The starting design was a helical minibinder of 90 residues, modelled against the bacterial pyrophosphatase PpaX.

Target sequence: MKSERRAGILFDLDGVLIDSEHAHYEATRLAFRERRLPELSAEMYQALMLGRPDREAIAAGLAALGLPAQELVPLLAAKARFYRELLRDGAVELLEDGLATLEAALRHGYPVAVVTGALADEAEWALRAAGVRERVPVLVSAEDVSRGKPDPEPYLLGCARLGTVPEQSIAIEDSPAGVAAGRAAGLRVLAVARRSFPELARADRVVERLSWDDVAALLAQEP

Starting binder: QDDDSSIKELVKIVVNFMLEILEILEEEFPDNEEVREEIKILKRLVKELRKEVEEGIDEEYYEDLKALLREVFELLIEFYKEKIKYYENQ

Modelled complex:
Amino acid sequence: MKSERRAGILFDLDGVLIDSEHAHYEATRLAFRERRLPELSAEMYQALMLGRPDREAIAAGLAALGLPAQELVPLLAAKARFYRELLRDGAVELLEDGLATLEAALRHGYPVAVVTGALADEAEWALRAAGVRERVPVLVSAEDVSRGKPDPEPYLLGCARLGTVPEQSIAIEDSPAGVAAGRAAGLRVLAVARRSFPELARADRVVERLSWDDVAALLAQEP
Amino acid sequence: QDDDSSIKELVKIVVNFMLEILEILEEEFPDNEEVREEIKILKRLVKELRKEVEEGIDEEYYEDLKALLREVFELLIEFYKEKIKYYENQ
């Protein structure tokens, strides 16, 4: 009976398998320098930008420094370029709990996908840096979808590519948008609280550290 | 207090236009890695702006839209300059 069900385990990338926060800071700092703007200190980045989407973060930094709003798009473009260079060079930190959970899913014979808002080559570089690229045959990236998270499309496409049933599958997420996407797609959602977001409570389970036991517990629940 | 529906429609038209131009440029510059990288970045920024505007409109998004359009047109201009130079050398 249980072997007749088709469950997949679908992982977000950033905040679940890798932590790229230092690369984001460094890329933003280099972008400010390239634009010949005041040096972006680690203190200012942490106070105004950390944990925010790039557009919001850089707009806040420009406002706080009294800099022209017209710098926003050039800074976003430059930051993206520096970030991609850093990521290509493997400048990401590995999240051992997420990677161990992915490894456990594979050992238990579950199909695994990565579902990310990142560009395909960014995800490729990060997965190679984490040493798991060859074991993740299904990758859903920004290019694959018309609407990203919180829209359900990325997770529905992930399940379709895995050949799995959304209602039997698990999404592993760290963000409000990702939790919303997984829930809207009909997946059960395991959230890891890397940062405090009240909206994570909408997940089926919230943990401070990922483990296979938490995934297994969700899989054991009645569909 | 704009007509959000009217502005959202205009943004969709401009976004689709920019994305179509970027698709053409991507196909026409297969061997120029620097141009291809910039196109990928611009496509993402354009799609992100569309999403943000669908959630709400303000004047700062207008400036972002204009800046993105400028970047896309500058790439288009460089493309046609290269095309003209190519045909002049035939």

All structures and binding outcomes described here were predicted by computation, and none was measured.

The binder faced the target with its second and third helices. On helix 2, Ile41 and Leu45 lay against the target helix spanning Leu76 to Arg84, while Glu37, Lys40 and Arg44 formed salt bridges nearby. On helix 3, Asp64, Ala67 and Leu68 gathered around target Val73, and Tyr61 and Asp64 met target Arg55. This binder served as the first working design.

## Variant 1: position 40

The first variant had glycine in place of Lys40, which formed a salt bridge with target Asp121 and lay near the like charge of target Arg84. Computed binding went down sharply, and the binder could not be placed reliably. Glycine removed the charged partner of target Asp121 and may also have loosened helix 2, apparently outweighing any relief from repulsion.

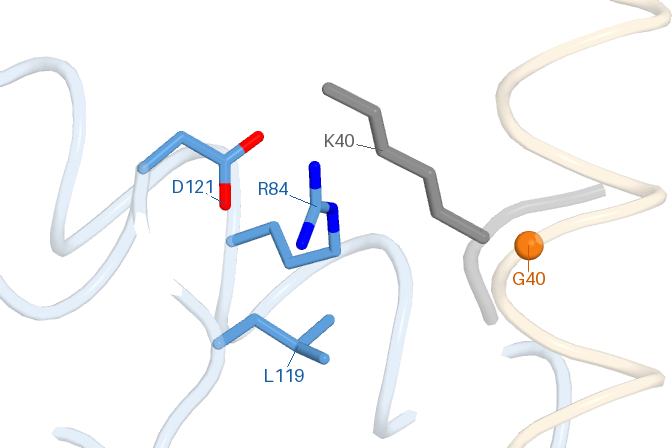
Glycine in place of Lys40 near target Arg84, Leu119 and Asp121, with the old side chain in gray, the new residue in orange and target residues in blue. Throughout, dashed lines are the polar contacts of just the one model drawn; the discussion ignores those that don't recur across predictions.

## Variant 2: positions 44, 61 and 64

This variant combined serine in place of Arg44, glutamate in place of Tyr61 and asparagine in place of Asp64. Arg44 had rested on target Leu119 and paired with target Glu122. Tyr61 had leaned on target Arg55, with which Asp64 paired while touching target Val73. The result was a much poorer predicted binder, with no well-defined position on the target. Losing salt bridges on both helices was a plausible cause, although no single substitution could be blamed.

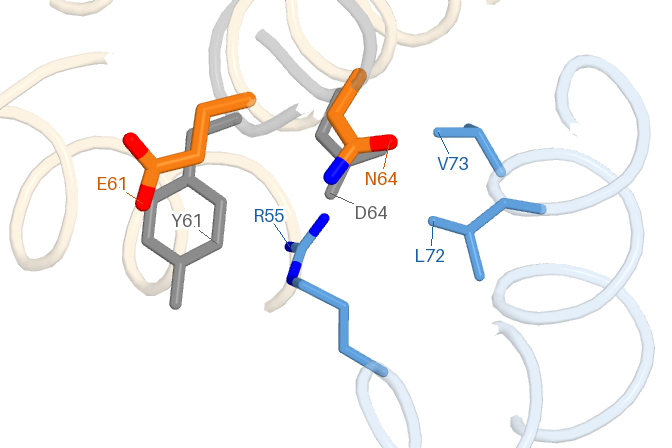
Asparagine in place of Asp64 and glutamate in place of Tyr61, with target Arg55, Leu72 and Val73.

## Variant 3: position 64

Glycine was tried in place of Asp64, the helix 3 partner of target Arg55 and Val73. Computed binding went down, and the arrangement of the complex became uncertain. Without a side chain, the position probably lost its packing against the valine and gave less support to the helix.

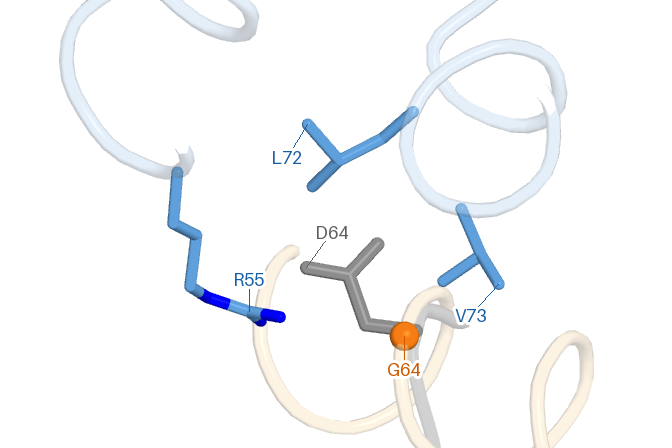
Glycine in place of Asp64, with target Arg55, Leu72 and Val73.

## Variant 4: positions 45, 51 and 60

Tyrosine in place of Leu45 was combined with leucine in place of Lys51 and tyrosine in place of Glu60. Leu45 had sat against target Leu76 and Ala77, whereas Lys51 only grazed target Lys149 and Glu60 only grazed target Arg55. This was a poorer predicted binder, and its contacts could not be assigned reliably. A bulky ring may have fitted badly at position 45, but that substitution was not tested alone.

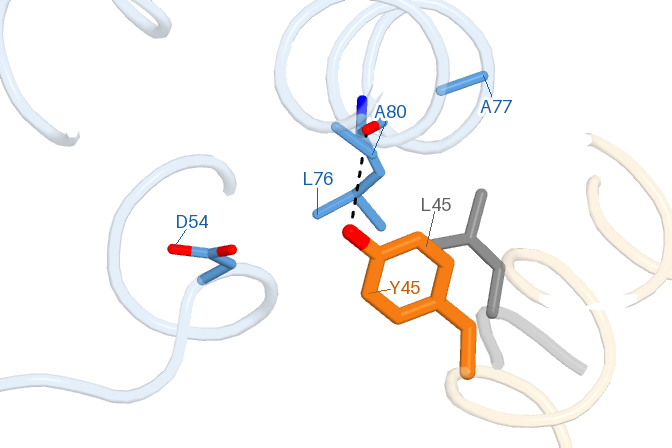
Tyrosine in place of Leu45, with target Asp54, Leu76, Ala77 and Ala80.

## Variant 5: position 61

The sole substitution was phenylalanine in place of Tyr61, which lay against target Arg55. It lowered computed binding and left the docking uncertain. Since the two residues differ only by a hydroxyl, that group appeared to matter, though the contacts did not show why.

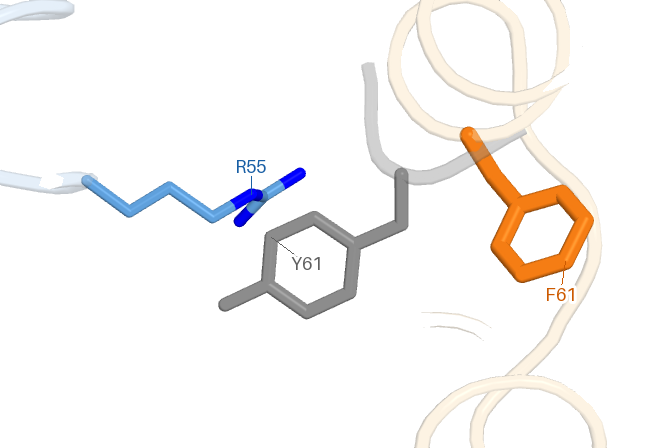
Phenylalanine in place of Tyr61, beside target Arg55.

## Variant 6: positions 2, 64 and 80

This variant carried serine in place of Asp2 on helix 1, with asparagine in place of Asp64 and lysine in place of Tyr80 on helix 3. Only Asp64 had made steady contacts, with target Arg55 and Val73. Computed binding went down, and no dependable complex emerged. The cause could have been the lost charge at position 64 or an effect of the other substitutions on the binder's own fold.

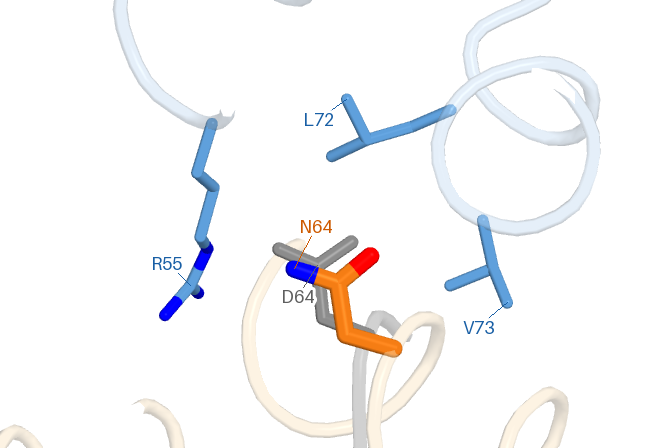
Asparagine in place of Asp64, with target Arg55, Leu72 and Val73.

## Variant 7: position 41

Aspartate was introduced in place of Ile41, which nestled against target Ala77, Ala80, Arg81 and Arg84. A far poorer predicted binder resulted, with no trustworthy placement. Despite the nearby positive charges, this patch probably presented a nonpolar surface of alanine methyl groups and arginine stems, where burying a carboxylate would be costly.

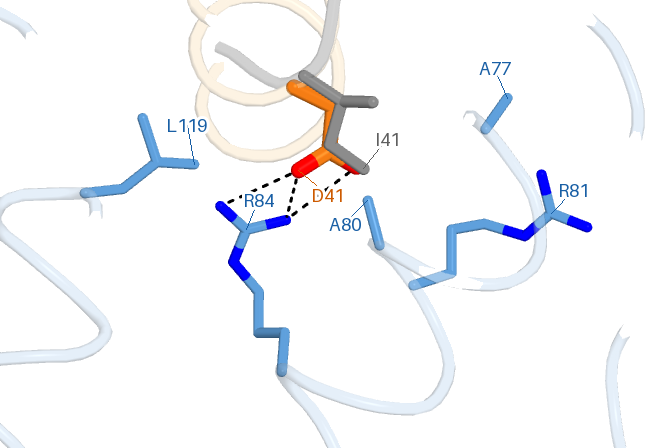
Aspartate in place of Ile41, with target Ala77, Ala80, Arg81, Arg84 and Leu119.

## Variant 8: position 41

Next came asparagine in place of Ile41, facing the same target alanines and arginines. Computed binding fell steeply, and the interface was unresolved. Because asparagine is neutral, the loss of nonpolar packing seemed a better explanation for both results than charge alone.

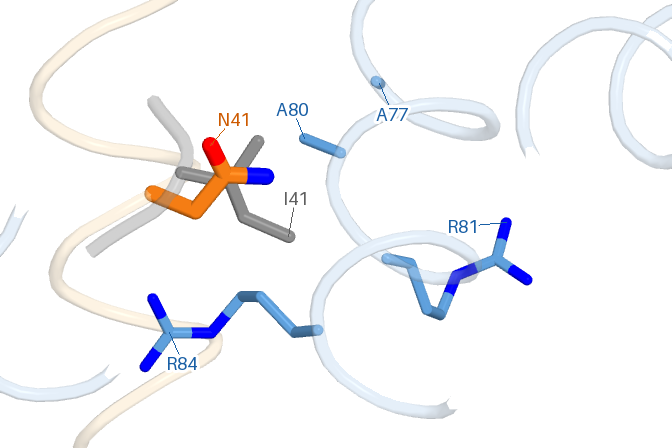
Asparagine in place of Ile41, with target Ala77, Ala80, Arg81 and Arg84.

## Variant 9: position 37

This variant had aspartate in place of Glu37, which formed salt bridges with target Arg84 and Arg88 near the like charge of target Asp121. It was a better predicted binder and became the working design. Asp37 kept both bridges and the same acidic neighbor, so the contacts did not explain the gain. The shorter side chain may have had less freedom to lose on pairing.

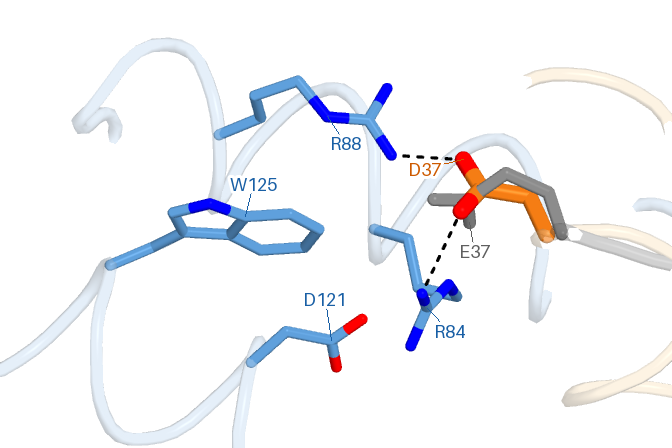
Aspartate in place of Glu37, with target Arg84, Arg88, Asp121 and Trp125.

## Variant 10: positions 44, 52 and 63

Three charges were reversed, with glutamate in place of Arg44, lysine in place of Glu52 and arginine in place of Glu63. In the working design, Arg44 met target Leu119 and Glu122, Glu52 packed and paired with target Arg55, and Glu63 brushed target Gln70. Computed binding dropped markedly, and the binder's position was uncertain. The substitutions at 44 and 52 likely turned attractions into repulsions, though their separate effects were unknown.

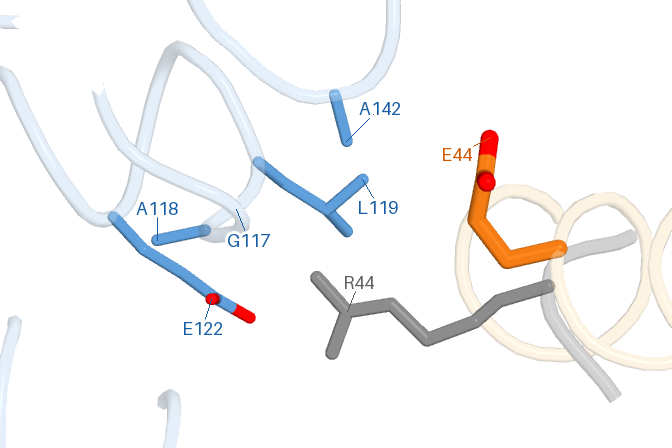
Glutamate in place of Arg44, with target Gly117, Ala118, Leu119, Glu122 and Ala142.

## Variant 11: positions 49, 60 and 64

Glutamine in place of both Leu49 and Glu60 accompanied asparagine in place of Asp64. The first two had no stable target contact in the working design, while Asp64 engaged target Arg55 and Val73. Computed binding went up, and all three substitutions were carried forward.

Gln49 lightly touched target Arg55, and Gln60 brushed target Ala69 and Leu72. Asn64 stayed against target Val73 without the salt bridge, and binder Glu48 now paired with target Arg55. This exchange of partners may have made the charge at 64 dispensable. Asn64 had also appeared in two poorer predicted binders, so the accompanying changes seemed to matter.

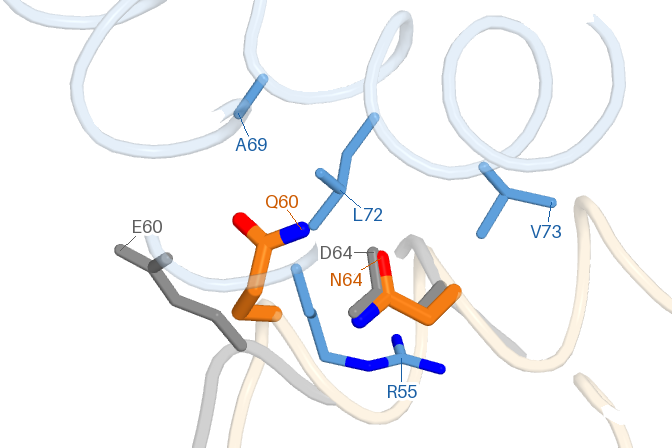
Asparagine in place of Asp64 and glutamine in place of Glu60, with target Arg55, Ala69, Leu72 and Val73.

## Variant 12: position 51

Asparagine was tried in place of Lys51, a helix 2 residue then without a steady target partner. The substitution gave a better predicted binder and joined the working design. Asn51 hydrogen-bonded to the backbone of target Ser146 and lay against target Arg147, while binder Lys47 gained a hydrogen bond to the backbone of target Val145. A short, neutral amide probably suited this arginine-bearing loop better than a long, positive side chain.

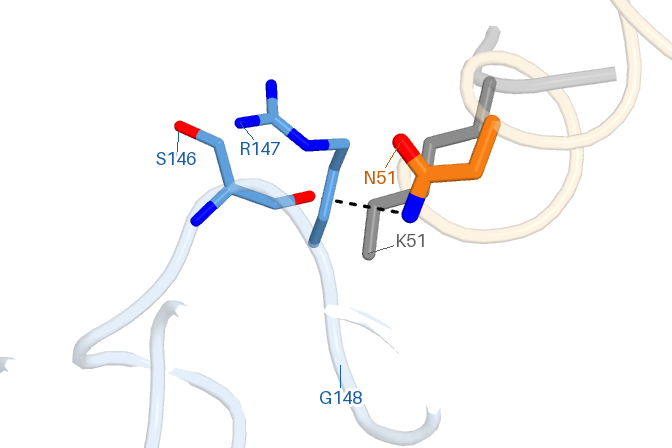
Asparagine in place of Lys51, with target Ser146, Arg147 and Gly148.

## Variant 13: position 41

This variant had tryptophan in place of Ile41, which now rested on target Ala80, Arg81 and Arg84. Computed binding went down by a wide margin, and no reliable fit was found. The indole was probably too large for the space between the helices, suggesting that size mattered as well as nonpolar character.

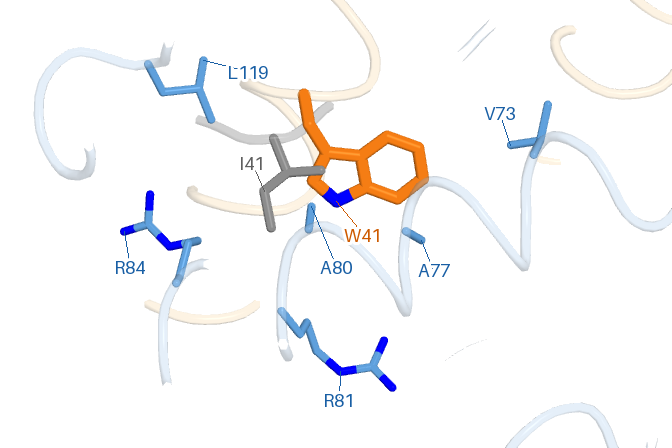
Tryptophan in place of Ile41, with target Val73, Ala77, Ala80, Arg81, Arg84 and Leu119.

## Variant 14: positions 41, 48 and 63

Valine in place of Ile41 came with glutamine in place of Glu48 and tryptophan in place of Glu63. Ile41 had contacted target Ala80, Arg81 and Arg84, Glu48 had paired with target Arg55, and Glu63 had lain against target Gln70. The combination was a poorer predicted binder.

Val41 touched target Ala77 and Ala80 but not the arginines, Gln48 exchanged the salt bridge for a hydrogen bond, and Trp63 remained on target Gln70. Hydrogen bonds were also lost between the binder's Leu45 backbone and target Arg55, and between binder Lys47 and the target's Val145 backbone. Shorter reach at 41 and lost charge at 48 may both have contributed.

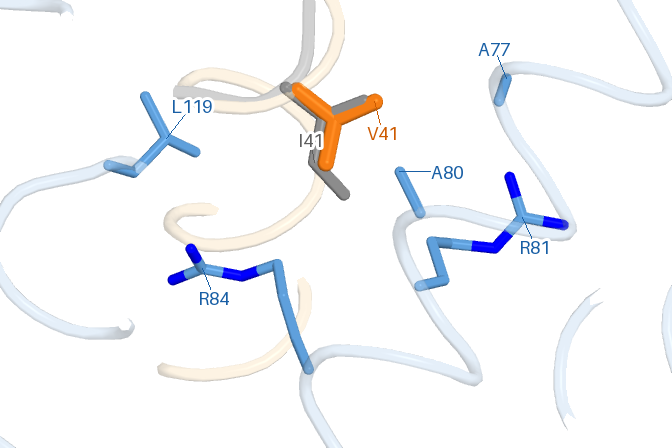
Valine in place of Ile41, with target Ala77, Ala80, Arg81, Arg84 and Leu119.

## Variant 15: position 38

Aspartate was introduced in place of Glu38, a helix 2 residue in glancing contact with target Arg81. Computed binding was essentially unchanged, and the working design kept Glu38. Asp38 made the same marginal contact, which probably left side-chain length with little influence.

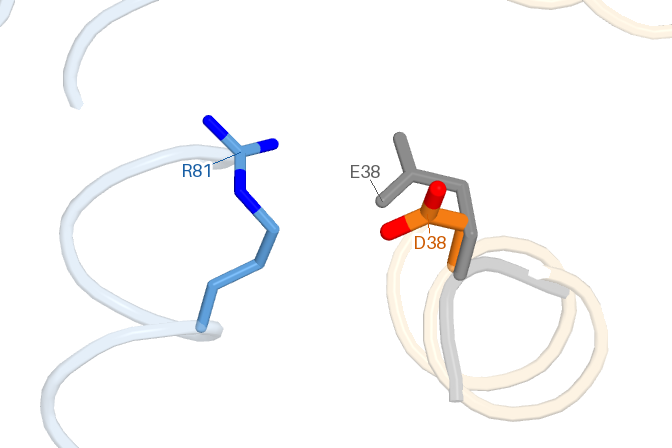
Aspartate in place of Glu38, beside target Arg81.

## The final design and the target's preferences

Variant 12 was the best design overall and a far better predicted binder than the start. It carried the new residues Asp37, Gln49, Asn51, Gln60 and Asn64.

Final binder: QDDDSSIKELVKIVVNFMLEILEILEEEFPDNEEVRDEIKILKRLVKEQRNEVEEGIDEQYYENLKALLREVFELLIEFYKEKIKYYENQ

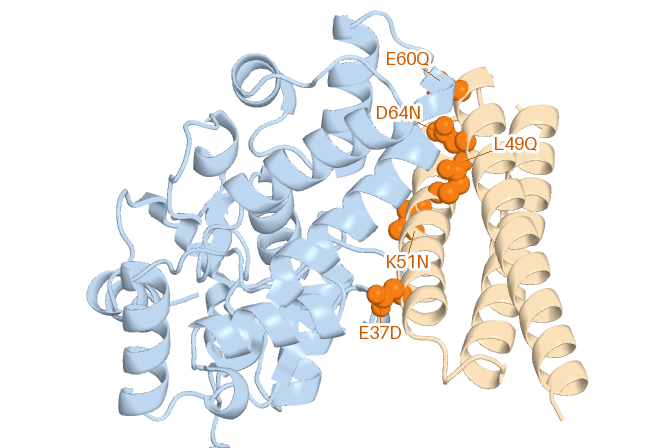
The final complex, with the target in pale blue, the binder in pale orange and side chains that differ from the start as orange spheres.

The predictions favored a helix 2 with medium-sized aliphatic residues at its center: Ile41 against target Ala80, Arg81 and Arg84, and Leu45 against target Leu76 and Ala77. Complementary charges surrounded them, pairing Asp37 with target Arg84 and Arg88, Lys40 with target Asp121, Arg44 with target Glu122, and Glu48 and Glu52 with target Arg55. Lys47 and a small amide at 51 hydrogen-bonded to the target's loop backbone at Val145 and Ser146.

On helix 3, the favored arrangement kept tyrosine at 61 and set Asn64, Ala67 and Leu68 around target Val73, with Glu63 against target Gln70 and Gln60 hydrogen-bonded to the backbone of target Ala69. The predictions disfavored polar or very bulky residues at 41, glycine at 40 or 64, and phenylalanine at 61, as well as combinations that removed or reversed the charges at 44, 48 or 52.